User: The target is small ubiquitin-related modifier (SUMO): MGDDDSAVNNNGSSPVNNQGEHIQVKVRSPDGAEVFFKIKRKTKLEKLMEVYCNRLGQSMEAVRFLYDGDRIHGDNTPEQLGIEDGDVIDAMVQQTGGSF

The starting design is an antibody Fv: VH: QVQLVQSGAEVKKPGSSVKVSCKASGGSILYYTVNWVRQAPGQGLEWMGGIFPISGKANYAQKFQGRVTITADKSTSTAYMELSSLRSEDTAVYYCARDDGVFDPSSEYTEVWGQGTTVTVSS VL: QSVLTQPPSASGTPGQRVTISCSGSSSKVADLYINWYQQLPGTAPKLLIYDNNERPSGVPDRFSGSKSGTSASLAISGLQSEDEADYYCAAPDDSKDTTVFGGGIKLTVL

The predicted pose of the binder on its target:
């Protein structure tokens, strides 16, 4: 599964790395596959969660997303959580039914 | 170096169905979006739908909803597009195309195209 | 209805610079990346420019893209006879995991 995650291909044609407006993040699935996203640092992560679930045929209620061991929520942004280019978000299957 | 190889040309009668295949060689489609795009004679490109093969989740242009089914076989790295209730205006070249495997809500492009499959619908 | 509008044709002479336009009808296009495809006669489309101004490997640097607001341009410098083709701009539909193509522009090299 291991792509060269930094891709340290300083291809200079895009200033995205210097400005930091967009980052590429990896969402790691329960089976070890990685799904790549390019998002703005200020975009709410709910969009990433929705797309991941739709692409993988998962319900939003069935999956929790973790960054650096902590659960993230849809109203969080990469900027708020300190998520950097090349970082990994883990998608984990929730084990039992709803919180109530 | 990945190539998408499509099935051969088809001649069909109105009211029938056609199923076009799109097989990857030298690479995979599993973690990529595969799109289907058609082009009627003398016309522009028209997006029909796409699929993310690892999950089998497909989405369709509204115009084709109900007539098109897009599927994939993960073991053979092959996508399929089936169009039913064919009419003469469905005469076109049908292309499959694969993206770069990176989702970006602001950007979606197709990096690799199949050679195209000509479908002719005539009585 | 099309989100991306292109003139139906353009022309130029060998050695000149030609600019091909693409206009988005929605203000949302300002936040989207525009891609360009070249389709030579009788062939499948080929990715020419992605993300407004990036060139895939193998595309000569005489092809360049730009975007300002909802308008995008493809510039071809040092025009050659083999550049005679149809050119399509394209963008995602930001709400539906779909793709929108412009109507295409036929470039004739005189």

How does it sit on the target?

Model: In CDR-H3, VH Phe103 makes backbone hydrogen bonds with the target's strand at Phe36 and Lys38, and rests against Phe37 and the helix residues Val51 and Arg55. CDR-H2 lies along that helix, while VL Asp51 forms a salt bridge with Lys38.

All structures and outcomes here are computed predictions, not measurements. Numbering is sequential along each chain; binder residues are marked VH or VL, and the rest are the target's.

User: VH Asp99 grazes Arg55. Is the VH Asp99Ala variant predicted to be a stronger binder or a weaker one?

Model: A weaker one, with no reliable pose. Removing a negative charge near the arginine may cost attraction or unsettle CDR-H3.

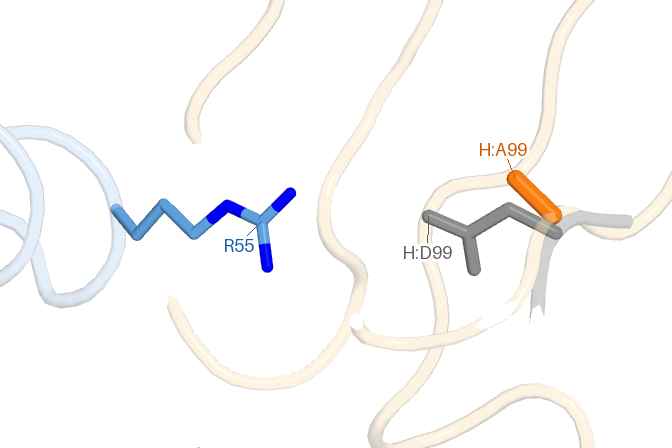
VH Asp99Ala on the earlier pose near Arg55, with the old side chain gray, the new one orange and target residues blue. These views use one predicted model apiece and draw its polar contacts as dashes; some don't hold up in repeat predictions, and the text doesn't count them.

User: VH Phe52 leans on Arg55, and VH Lys57 hydrogen-bonds to Asn54. Do VH Phe52Met and VH Lys57Ser together help or hurt?

Model: They hurt predicted binding, and the placement becomes uncertain. Losing either the ring or the lysine's reach could be responsible.

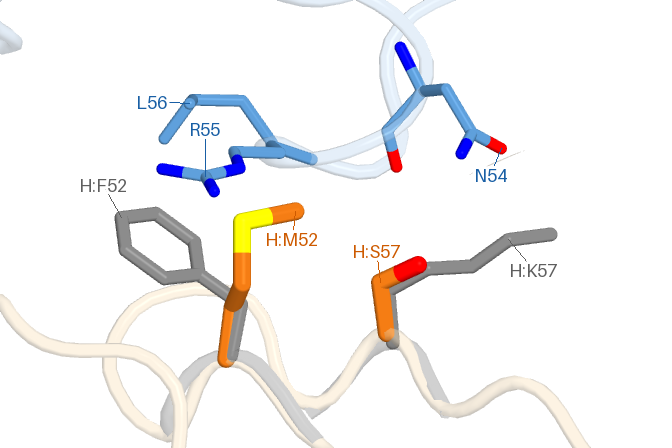
VH Phe52Met and VH Lys57Ser on the earlier pose, beside Asn54, Arg55 and Leu56.

User: VH Tyr32 has no consistent target contact. Might VH Tyr32His be expected to bind more poorly?

Model: No; it should bind better, and it becomes the working design. The pose shifts, but histidine also lacks a steady partner, so the contacts leave the gain unexplained.

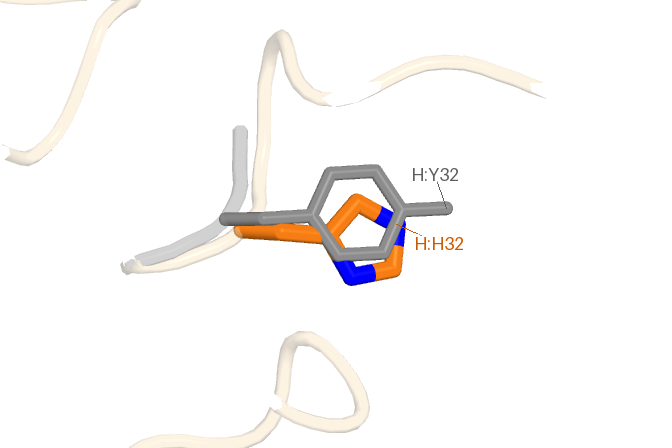
VH Tyr32His, with no target residue close enough to draw.

User: VH Ile54 brushes Leu56. How would predicted binding shift with VH Ile54Glu?

Model: It would strengthen, so the change is kept. Glutamate skims Ala33 and Leu56 in an adjusted pose. VH Lys57 trades its Asn54 hydrogen bond for contact with Gly57, and VL Asp97 meets Asn54. The benefit may come from this resettling.

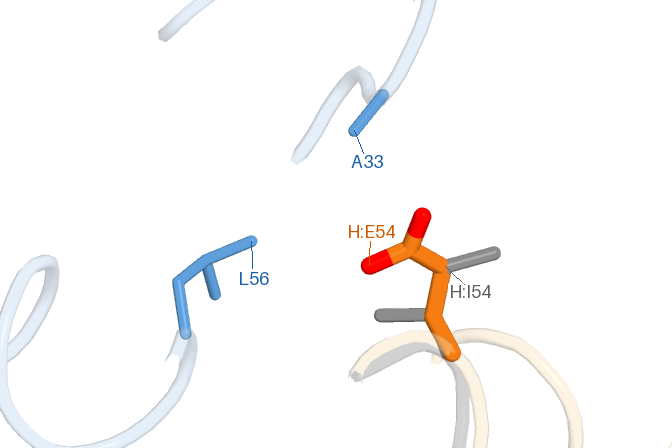
VH Ile54Glu in the new pose, near Ala33 and Leu56.

User: VH Gly101 lightly touches Phe36, and VH Pro105 sits against Lys47 and Val51. Is combining VH Gly101Val with VH Pro105Phe harmful or helpful?

Model: Very harmful to the modelled complex. The antibody docks differently, with valine at Lys47 and phenylalanine packed and backbone-bonded to Phe36. Glycine and proline both shape loops, so either replacement could distort CDR-H3.

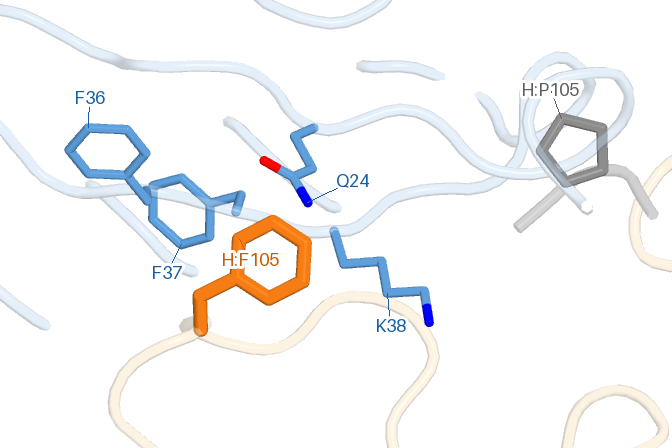
VH Pro105Phe in the new pose, with Gln24, Phe36, Phe37 and Lys38.

User: In the current working design, VH His32 hydrogen-bonds to Asn11. Should VH His32Leu make a stronger binder or a weaker one?

Model: A far weaker one is predicted. Leucine finds no stable contact, and the pose is different. Its side chain cannot hydrogen-bond, which may contribute.

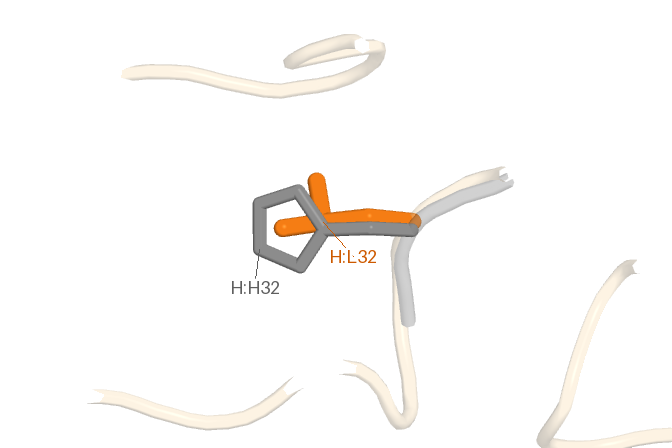
VH His32Leu in the new pose, with no target residue near enough to show.

User: VH Phe103 bonds to the strand and contacts Val35, Phe37, Val51 and Arg55, while VH Pro105 meets Lys47 and Val51. Do VH Phe103Lys and VH Pro105Tyr help or hurt?

Model: They hurt badly in the prediction, and no dependable pose emerges. A charge in that largely hydrophobic groove is probably costly, as may be the bulky tyrosine; this round cannot separate them.

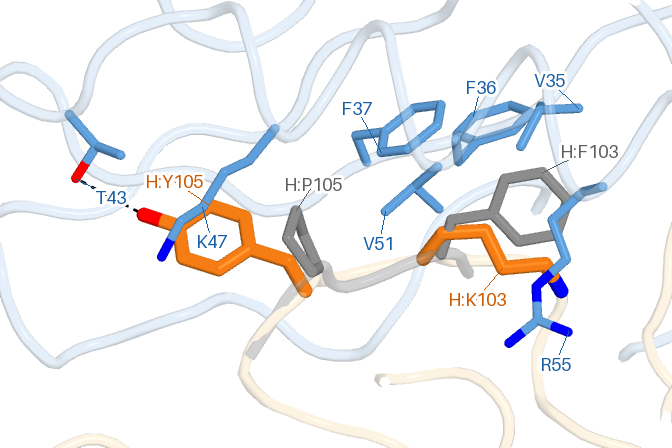
VH Phe103Lys and VH Pro105Tyr among Val35, Phe37, Lys47, Val51 and Arg55.

User: VH Glu54 skims Ala33 and Leu56. Might VH Glu54Val bind more poorly?

Model: Yes, poorer binding is expected. Valine only brushes Ala33, and as the pose shifts, VH Lys57 leaves Arg55 and Gly57 while VL Asp97 leaves Asn54. This position seems to act through how the antibody settles.

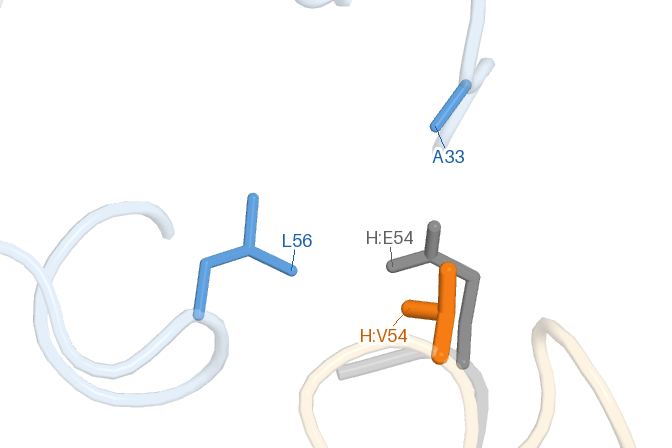
VH Glu54Val beside Ala33 and Leu56.

User: VH Phe52 now rests on Val35 and Leu56, and VH Pro105 on Lys47 and Val51. How would binding shift with VH Phe52Tyr plus VH Pro105Gly?

Model: It is predicted to weaken greatly. Tyrosine keeps the ring contacts and hydrogen-bonds to the Glu34 backbone, but glycine hardly reaches Lys47. In the shifted pose, VH Val102 loses Phe36, and VH Phe103 loses Val51 and its Lys38 backbone bond. A looser CDR-H3 may outweigh the added contacts, though neither change is isolated.

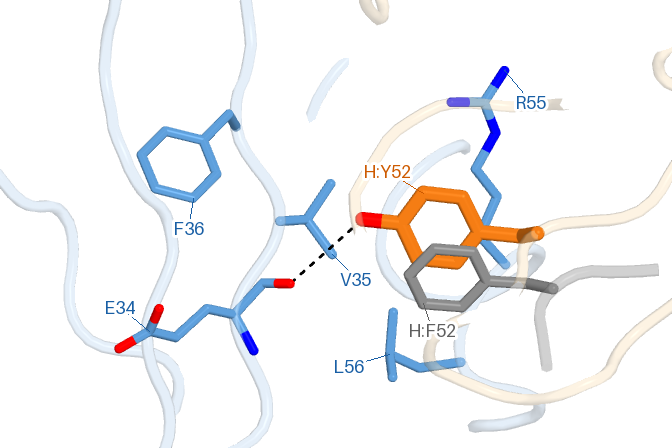
VH Phe52Tyr with Glu34, Val35, Arg55 and Leu56.

User: VH Glu54 still skims Ala33 and Leu56, and VH Val102 covers Phe36, Phe37 and Lys38. Is VH Glu54Leu with VH Val102Phe harmful or helpful?

Model: Helpful, as modelled, and both carry forward. Leucine grazes Ala33 and Val35, while phenylalanine spans Asn11, Gln24, Phe36 and Lys38. Lys38 also gains a salt bridge from VH Asp100 and a hydrogen bond from VH Tyr109. Wider coverage of the strands may explain the pair's advantage.

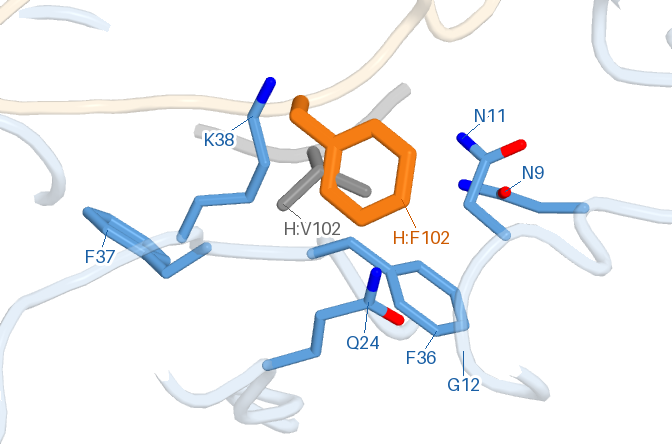
VH Val102Phe with Asn11, Gln24, Phe36 and Lys38.

User: VH Pro105 now contacts Ile39, Lys47 and Val51. Does VH Pro105Phe alone give a stronger predicted binder or a weaker one?

Model: A much weaker one. The ring reaches Thr43, Lys47 and Val51, but the pose moves, breaking hydrogen bonds from VH Asn59 to Asn54 and VH Tyr109 to Lys38. Proline's compact rigidity probably sets the loop against the helix.

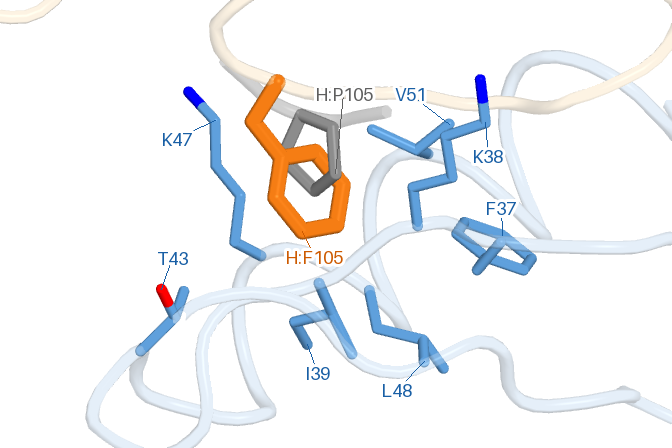
VH Pro105Phe near Ile39, Thr43, Lys47 and Val51.

User: VH Phe102 spans Asn11, Gln24, Phe36 and Lys38, and VH Phe103 fills the groove between strand and helix. Do VH Phe102Ile and VH Phe103Leu help or hurt?

Model: They help predicted binding, and both join the working design. Isoleucine covers Phe36, Phe37 and Lys38; leucine keeps the groove contacts and both backbone bonds. The pose shifts, and VH Leu54 settles onto Ala33, although VH Asp100 and VH Tyr109 lose their bonds to Lys38. The smaller side chains may fit more comfortably.

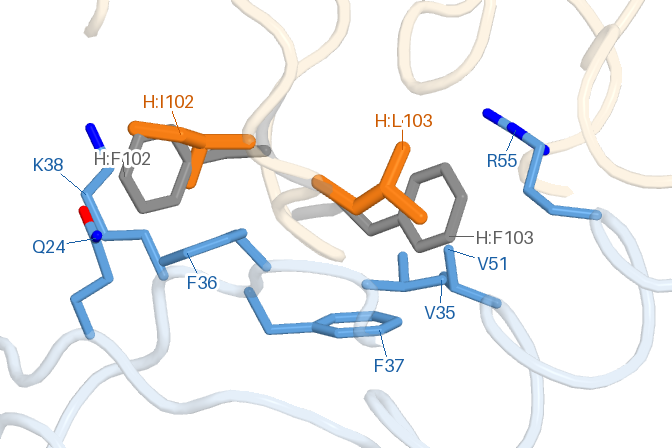
VH Phe102Ile and VH Phe103Leu in the new pose, with Val35 through Lys38, Val51 and Arg55.

User: VH Leu103 touches Val35, Phe37, Val51 and Arg55. Might VH Leu103Phe bind more poorly?

Model: Yes, poorer binding is expected. Phenylalanine has the same partners, but VH Thr33 loses its hydrogen bond to Arg55 and VH Leu54 its packing against Ala33. This round isolates a preference for leucine, perhaps because it lets its neighbors seat better.

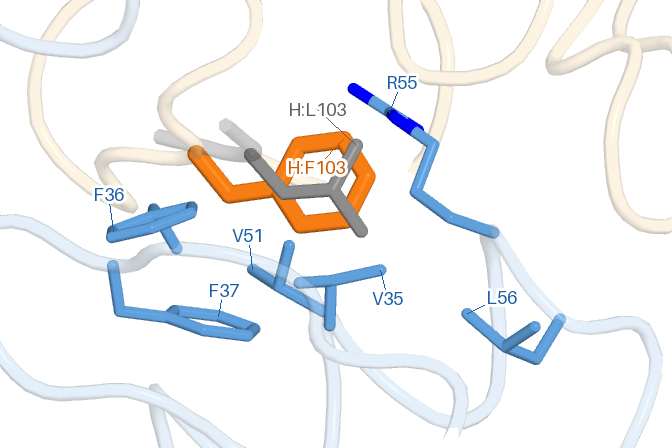
VH Leu103Phe among Val35, Phe37, Val51 and Arg55.

User: VL Lys96 forms a salt bridge with Glu50 but lies near the similarly charged Lys47. How would binding shift with VL Lys96Tyr?

Model: Predicted binding would hardly shift, so lysine stays. Tyrosine hydrogen-bonds to Lys47; that and the relieved repulsion plausibly offset the lost salt bridge.

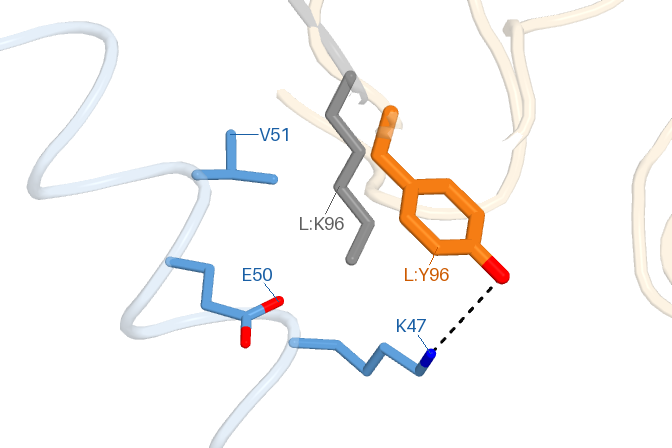
VL Lys96Tyr beside Lys47, Glu50 and Val51.

User: VH Ile102 lies across Phe36, Phe37 and Lys38. Is VH Ile102Tyr harmful or helpful?

Model: Very harmful to computed binding. Tyrosine meets Gln24, Phe36 and Lys38 but misses Phe37 as the pose moves. Phenylalanine here belonged to an earlier improvement, so the ring alone may not explain it; the hydroxyl or the changed neighbor could matter.

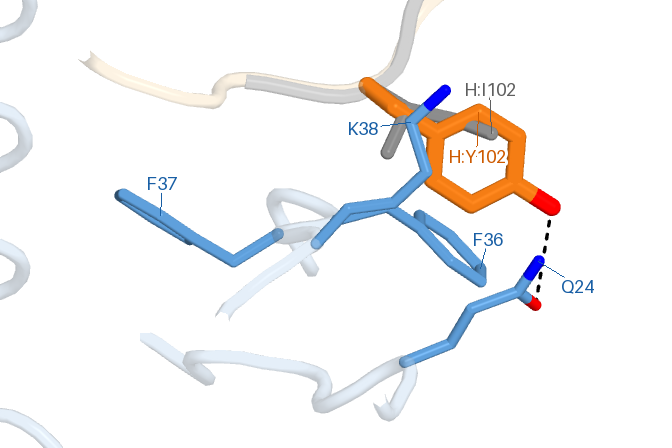
VH Ile102Tyr with Gln24, Phe36, Phe37 and Lys38.

User: VH Phe52 nestles against Val35, Arg55 and Leu56. Should VH Phe52Gln make a stronger binder or a weaker one?

Model: A far weaker one is predicted, with no trustworthy placement. A flexible, polar amide probably cannot replace a ring on this mostly nonpolar patch.

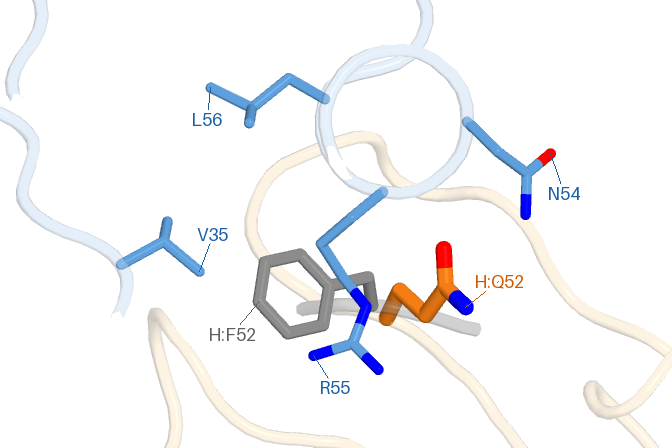
VH Phe52Gln near Val35, Asn54, Arg55 and Leu56.

User: VL Tyr33 hydrogen-bonds to His22. Does VL Tyr33His help or hurt?

Model: Neither, by prediction, so tyrosine stays. Histidine just reaches His22 and Lys40, and a shift in pose separates VL Lys96 from Lys47. The hydrogen bond may be worth little, or reduced repulsion may compensate.

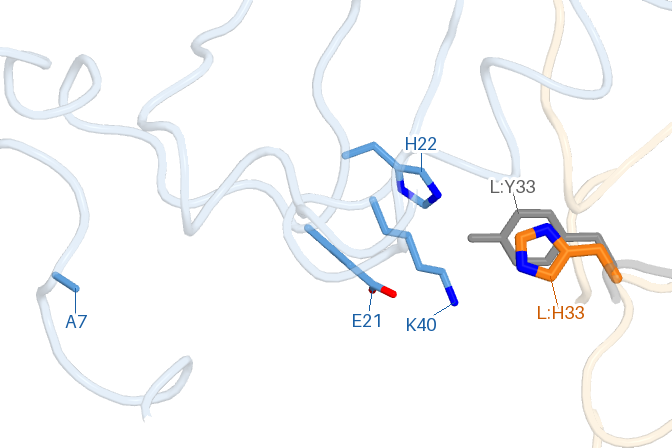
VL Tyr33His near Glu21, His22 and Lys40.

User: Which design ranks best overall?

Model: The one carrying VH Tyr32His, VH Ile54Leu, VH Val102Ile and VH Phe103Leu. It is predicted to bind far better than the start, with a confidently modelled interface.

Its sequence is: VH: QVQLVQSGAEVKKPGSSVKVSCKASGGSILYHTVNWVRQAPGQGLEWMGGIFPLSGKANYAQKFQGRVTITADKSTSTAYMELSSLRSEDTAVYYCARDDGILDPSSEYTEVWGQGTTVTVSS VL: QSVLTQPPSASGTPGQRVTISCSGSSSKVADLYINWYQQLPGTAPKLLIYDNNERPSGVPDRFSGSKSGTSASLAISGLQSEDEADYYCAAPDDSKDTTVFGGGIKLTVL

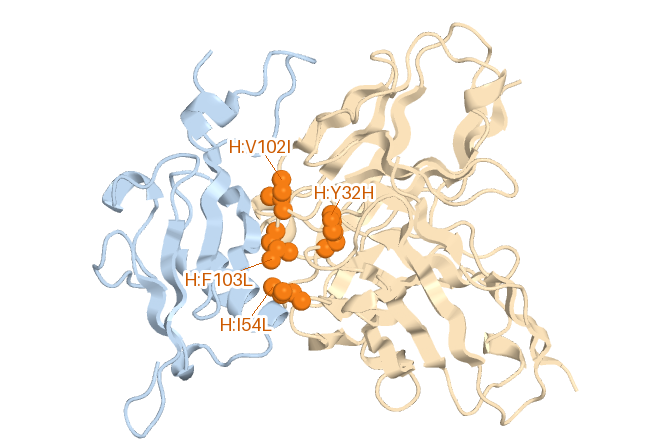
The final complex, with the target pale blue, the binder pale orange and side chains that differ from the start as orange spheres.

User: What does this target want from a binder?

Model: The predictions favor a CDR-H3 that pairs its backbone with Phe36 and Lys38 and presents moderately sized hydrophobic side chains: VH Ile102 over the strand, VH Leu103 in the groove and VH Pro105 against the helix. They also favor the ring of VH Phe52 on Val35, Arg55 and Leu56, along with VH His32 and VH Asp99, despite their sparse contacts.

Polar partners surround this core: VH Thr33, VH Ser55 and VH Glu108 engage Arg55, and VL Asp51 pairs with Lys38. VL positions 33 and 96 each tolerate the alternative tried, while VH position 54 shows no simple chemical preference.

The predictions argue against bulk at VH 105, tyrosine at VH 102, glutamine at VH 52 and leucine at VH 32. Charge at VH 103 and glycine at VH 105 also look unfavorable, though each appears only alongside another change.